The starting design is a nanobody of 113 residues, modelled against proteinase inhibitor I78 from Nocardiopsis, of which the sequence here may be one domain. All structures and binding outcomes below are computed, and none is an experimental measurement.

Target: MKRVTVAAFVLASATSLGVGIPAAANAAVTDQGAPAQKSASFCKGKQEWPELAGAPAKMAKEIIERENPYVTAKILPEGSPVTLDFRCDRVWLFHEVDSPQLLLVNVPRVG

Starting design: EVQLVESGGGVVQPGGSLRLSCVASRITVSRIDVAWYRQTPGNQRDWLATILSSGRTGYADSVKGRFTVSRDNAKNTVYLQMNSLRPEDTALYYCRDLTYKYWGQGTLVTVSS

Numbering runs sequentially along each chain and follows no antibody scheme. The nanobody sits against the target's P50 to P56 loop, using both framework and CDR residues. In its framework, W47 lies over target G54, A55, P56 and M59, and Y37 hydrogen-bonds to the G54 backbone. Binder Y37 and W103 touch target L103, while binder Q44 and R45 meet the target around Q101.

In CDR2, T50 hydrogen-bonds to the backbone of target A53, and L52 and R56 rest on target P50. R56 also pairs with target E51, though it sits near the like charge of target K46. In CDR3, L98 covers target A53 and G54, R96 pairs with target E96, and K101 with target E78. Each substitution is made in the binder and compared with the working design, the best one so far.

Should L98H be adopted, the target is predicted to be held far more weakly. Leucine at this CDR3 position lies against target A53 and G54, and with histidine the model finds no reliable placement for the binder. A polar ring may be a poor match for a patch that offers little more than a methyl group and backbone.

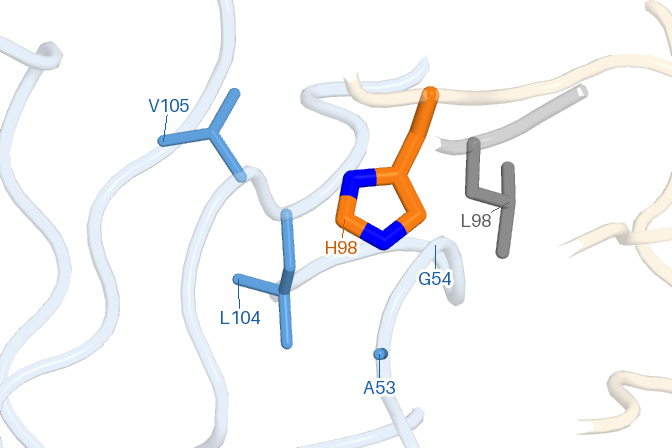
L98H beside target A53, G54, L104 and V105, with the old side chain gray, the new one orange and target residues blue, as in all the close-ups. Only one of the repeated predictions is pictured each time, with dashes for its possible hydrogen bonds; the description keeps to bonds found in a majority of the models.

T50F probably leaves the binder binding the target much less tightly, according to the model. The CDR2 threonine hydrogen-bonds to the backbone of target A53, whereas the phenylalanine design has no dependable binding geometry. The substitution removes a hydroxyl and adds a large ring at once, so this design alone cannot say which matters.

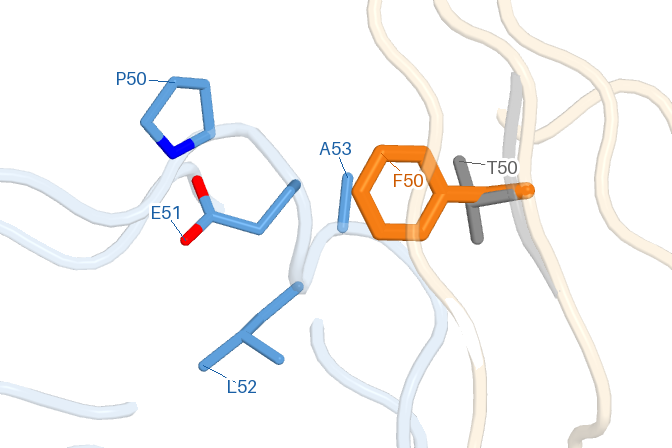
T50F laid onto the earlier design's pose, with target P50, E51, L52 and A53.

Engineered into the working design, L52W loosens predicted binding sharply. The CDR2 leucine rests on target P50, and the tryptophan design cannot be docked with any certainty. Aromatic rings often stack well on proline, but an indole may need more room than this site has.

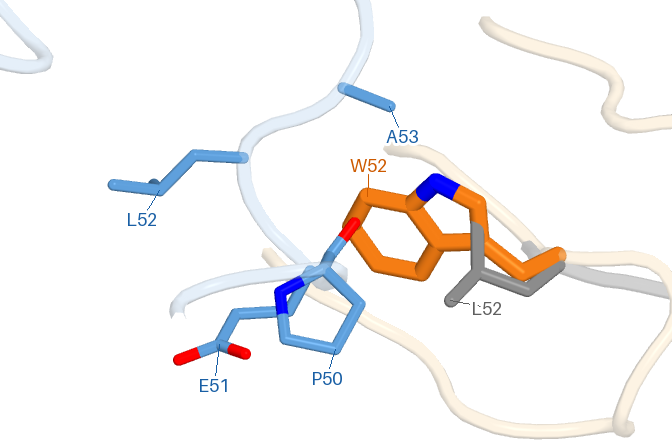
L52W laid onto the earlier design's pose, near target P50, E51, L52 and A53.

G58H in the binder, when compared with the working design, produces much looser computed binding. This CDR2 glycine only grazes target E51, and with histidine the binder's position becomes uncertain. A glycine with little contact can still matter, perhaps by leaving space for the target to approach.

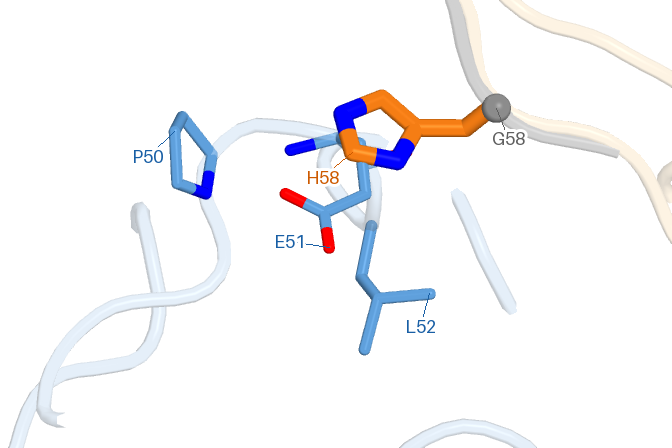
G58H laid onto the earlier design's pose, alongside target P50, E51 and L52.

It would seem that T50V leaves predicted affinity for the target higher. Valine has nearly the shape of threonine, with a methyl in place of the hydroxyl. It gives up the hydrogen bond to the target A53 backbone and leans on target E51, while binder W47 gains a hydrogen bond to the A53 backbone. The target loop thus keeps a polar partner, and position 50 apparently does better as a compact nonpolar filler. T50V enters the working design.

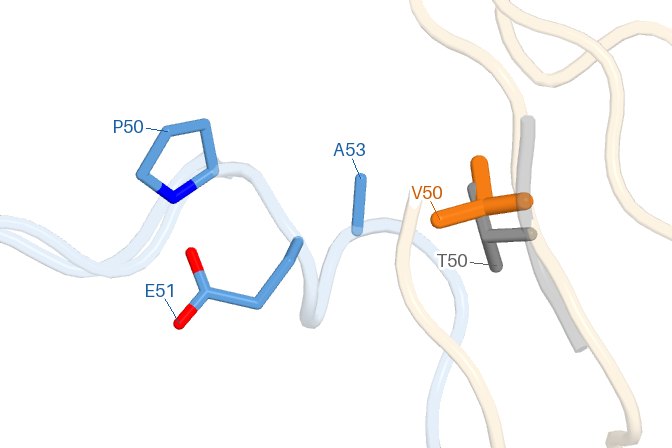
T50V with target P50, E51 and A53.

Should K101R be adopted, the target is expected to be held more tightly. In the model of the working design, the CDR3 lysine only brushes target E78, E96 and V105. Arginine forms a salt bridge with E78 and lies against the other two. Its longer reach and broad guanidinium group plausibly suit this acidic patch. K101R is carried forward with T50V.

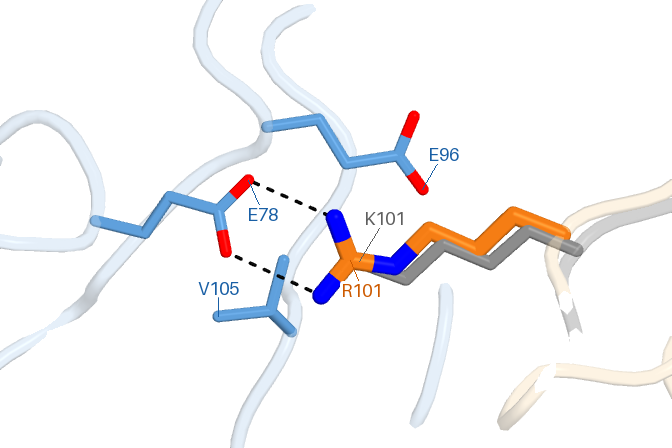
K101R among target E78, E96 and V105.

In all probability V50S leaves the binder with a much weaker modelled hold on the target. Serine restores the hydrogen bond from position 50 to the target A53 backbone, but valine's contact with target E51 goes, as does the bond from binder W47 to A53. This suggests that filling the space is worth more here than supplying a hydroxyl.

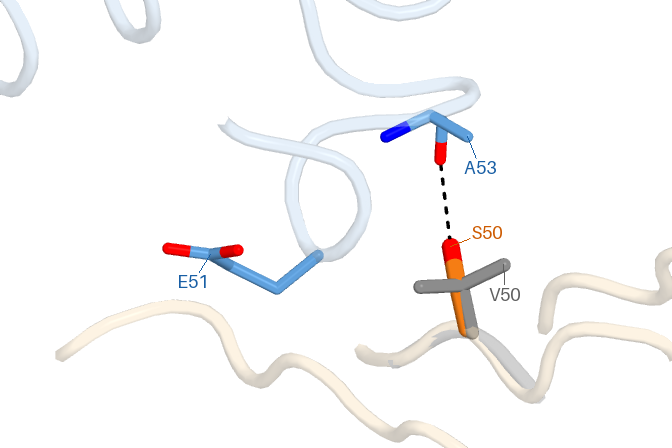
V50S next to target E51 and A53.

Built into the working design, R96H greatly loosens predicted binding. The CDR3 arginine's salt bridge with target E96 becomes a hydrogen bond from histidine, and the binder shifts. Binder V50 now touches target A53, but binder Q44 leaves target P100. Histidine is shorter and mostly neutral, so it likely cannot replace either the reach or the charge.

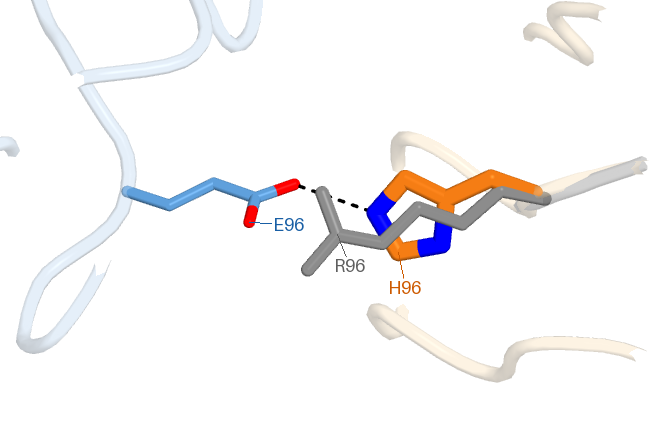
R96H and target E96, with the old binder laid onto the new pose.

L98I, set against the working design, produces looser binding in the model. Leucine covers both target A53 and G54, while isoleucine keeps only G54. The two are equal in size and similarly hydrophobic, which points to shape: isoleucine branches closer to the backbone and may present its bulk in a less useful place.

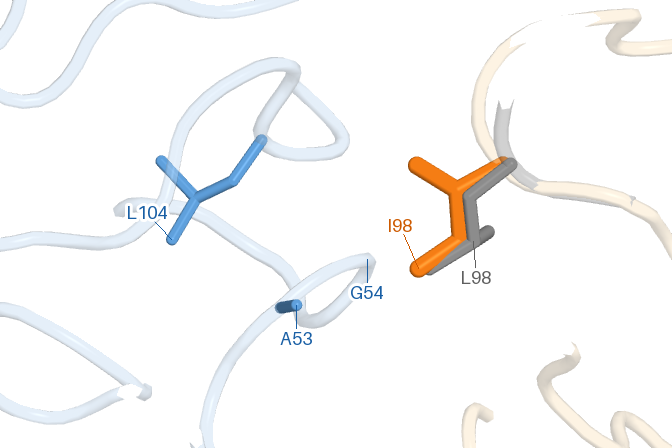
L98I near target A53, G54 and L104.

It would seem that R56I leaves computed affinity higher. The CDR2 arginine rests on target P50 and forms a salt bridge with target E51. Isoleucine gives up the bridge and lies against both residues. An exposed ion pair often contributes little because water competes for both charges, and a compact hydrophobic group may gain more from the proline ring and the glutamate's carbon chain. The working design becomes T50V/R56I/K101R.

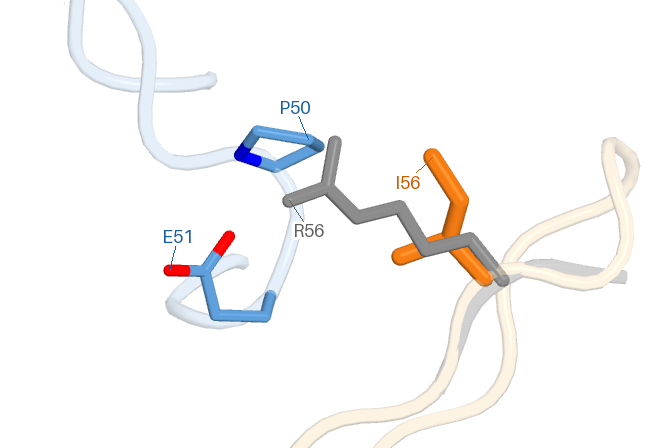
R56I with target P50 and E51.

Should V50L be adopted, the predicted hold on the target will be far weaker. Leucine touches target E51 and A53, as valine now does, but binder W47 loses its contact with target L52 and its hydrogen bond to the A53 backbone. The extra carbon seems to disturb the neighbouring tryptophan's fit. Together with the phenylalanine and serine designs, this implies a narrow size window at position 50.

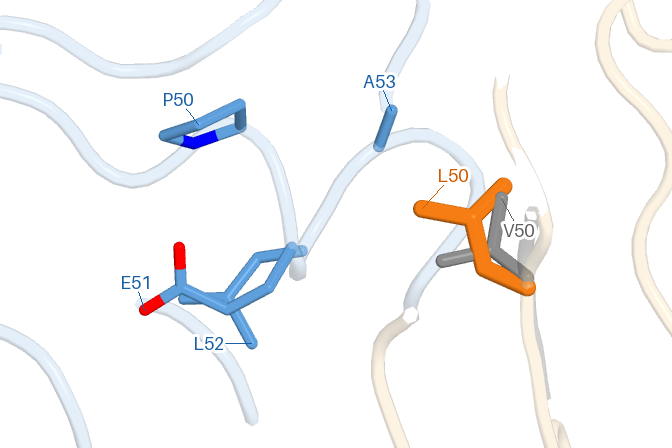
V50L beside target P50, E51, L52 and A53.

L98F probably leaves the binder binding much less tightly, as modelled. Phenylalanine touches target A53 and G54 just as leucine does, so the contacts do not explain the drop. A rigid, flat ring may simply fit this surface less well.

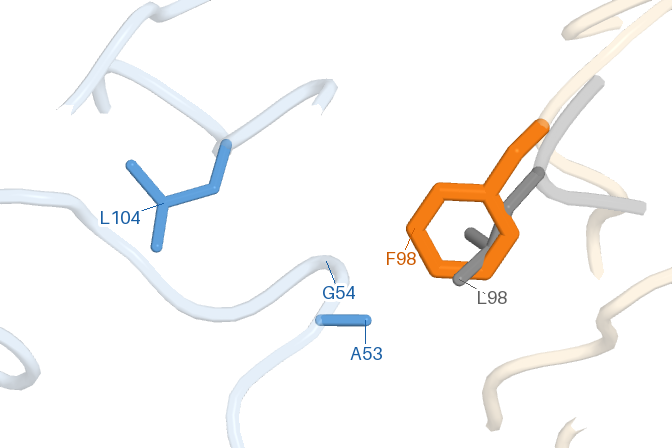
L98F with target A53, G54 and L104.

Engineered into the working design now that it carries R56I, L98I loosens predicted binding again. This time isoleucine keeps both target A53 and G54. Binder R101 gains a salt bridge with target E96, but binder V50 loses touch with target E51. The contact changes differ between the two backgrounds while the outcome repeats, which supports a preference for leucine's shape without showing its cause.

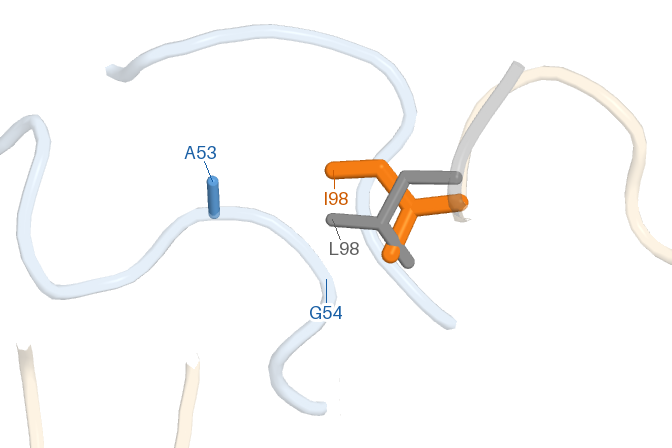
L98I near target A53 and G54, with the old binder laid onto the new pose.

R101I in the binder, compared with the working design, produces far looser predicted binding. Arginine pairs with target E78 and lies against target E96. Isoleucine loses both and only skims M1 and R3 at the target's N-terminus. A short, uncharged side chain presumably has little to offer the acidic patch. The swap that helps at position 56 therefore does not transfer to 101.

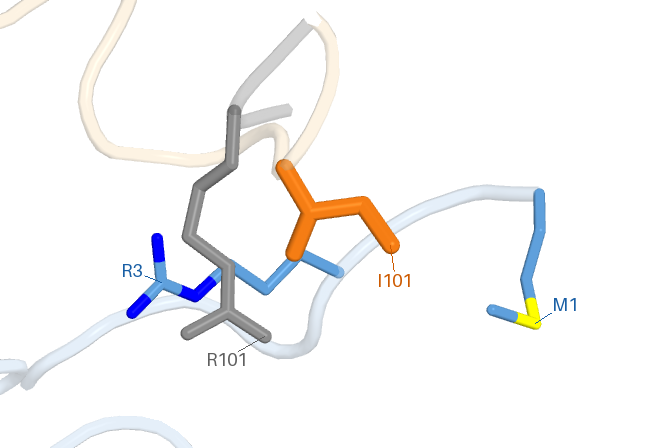
R101I with target M1 and R3, the old binder laid onto the new pose.

It would seem that L52T leaves predicted affinity about where it was. Threonine rests on target P50 as leucine does, so a smaller, partly polar side chain appears sufficient for this contact. With no clear gain, the working design keeps leucine.

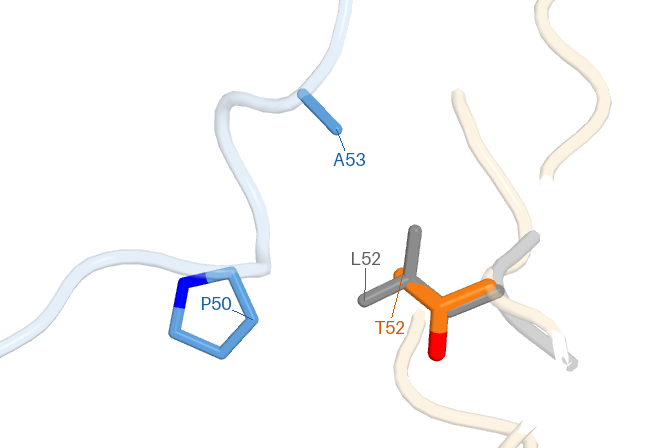
L52T next to target P50 and A53.

Should L98R be adopted, the target is expected to be held much more weakly. Arginine keeps the contact with target A53, loses G54 and reaches out to hydrogen-bond with the backbone of target V105. The binder shifts, and its R101 gains a salt bridge with target E96. The new polar contacts apparently do not make up for losing leucine's fit against the loop.

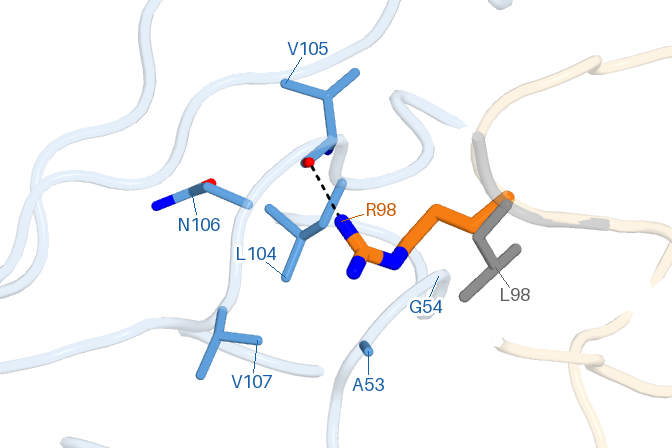
L98R among target A53, G54, L104, V105, N106 and V107.

G58S probably leaves the binder far less tightly bound, by the model's estimate. Where glycine hardly meets target E51, serine presses against it and hydrogen-bonds to its backbone. However, binder W47 loses target L52 and binder V50 loses E51. As with histidine, a side chain here may get in the way of the loop's seating, or the binder's backbone may need glycine's flexibility.

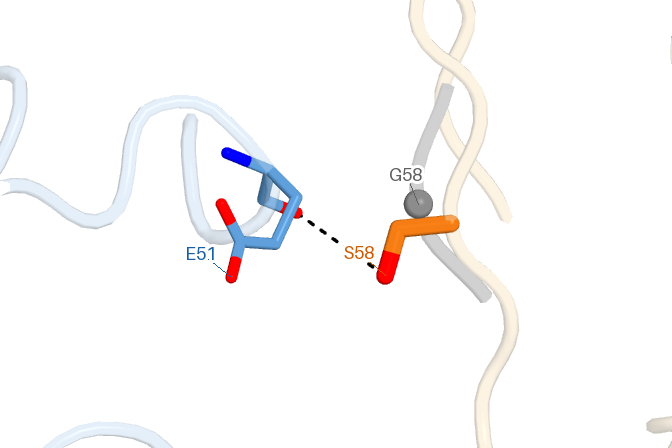
G58S and target E51.

Introduced into the present working design, L52W once more loosens predicted binding greatly. Leucine's contact with target P50 gives way to a complex the model cannot settle on. Since threonine is tolerated and tryptophan fares badly in both backgrounds, bulk is the likely problem.

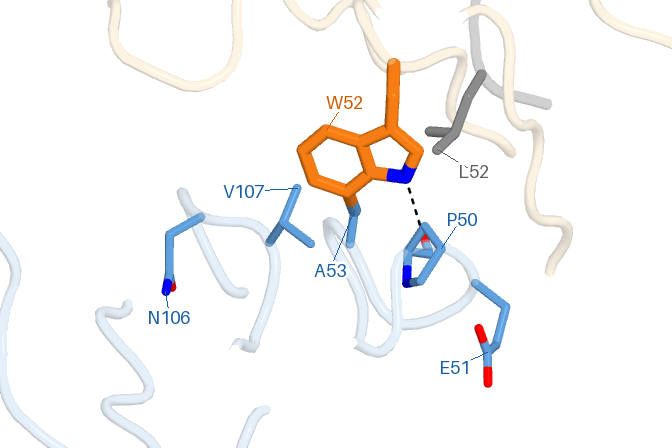
L52W with target P50, E51, A53, N106 and V107.

The best design overall is T50V/R56I/K101R. It is predicted to bind far better than the starting design, and its interface is modelled with confidence.

Final design: EVQLVESGGGVVQPGGSLRLSCVASRITVSRIDVAWYRQTPGNQRDWLAVILSSGITGYADSVKGRFTVSRDNAKNTVYLQMNSLRPEDTALYYCRDLTYRYWGQGTLVTVSS

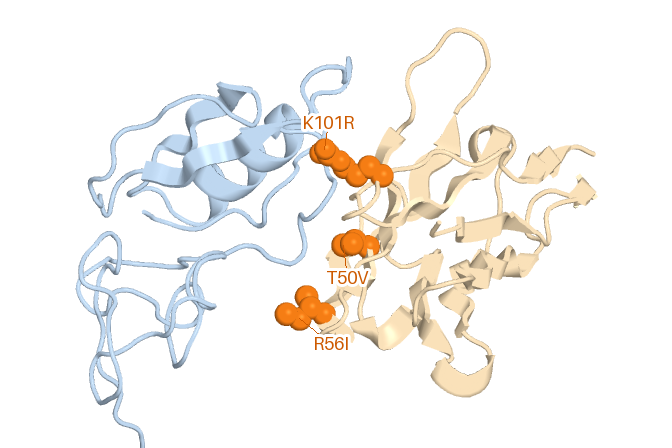
The whole final complex, with the target pale blue, the binder pale orange and the side chains changed by T50V/R56I/K101R as orange spheres.

The predictions favor a binder that fits closely around the target's P50 to P56 loop. Framework W47 spans much of that loop and, with Y37, hydrogen-bonds to its backbone, while Y37 and W103 cover target L103, and Q44 and R45 meet target Q101. These binder positions are never substituted, so their importance is inferred from contacts alone.

Around the loop, the favored binder side chains are compact and mostly nonpolar: valine at 50, isoleucine at 56, leucine or threonine at 52, and leucine in particular at 98, with glycine kept at 58. Facing target E96 and E78, the predictions favor long, positively charged side chains, with arginine at both binder positions 96 and 101.

They disfavor aromatic rings at 50, 52, 58 and 98, the smaller serine or larger leucine at 50, and loss of the positive charge at 96 or 101. A new hydrogen bond is no assurance of tighter predicted binding, since those made by serine at 50 or 58 and by arginine at 98 all come with a loss of close contact along the target loop.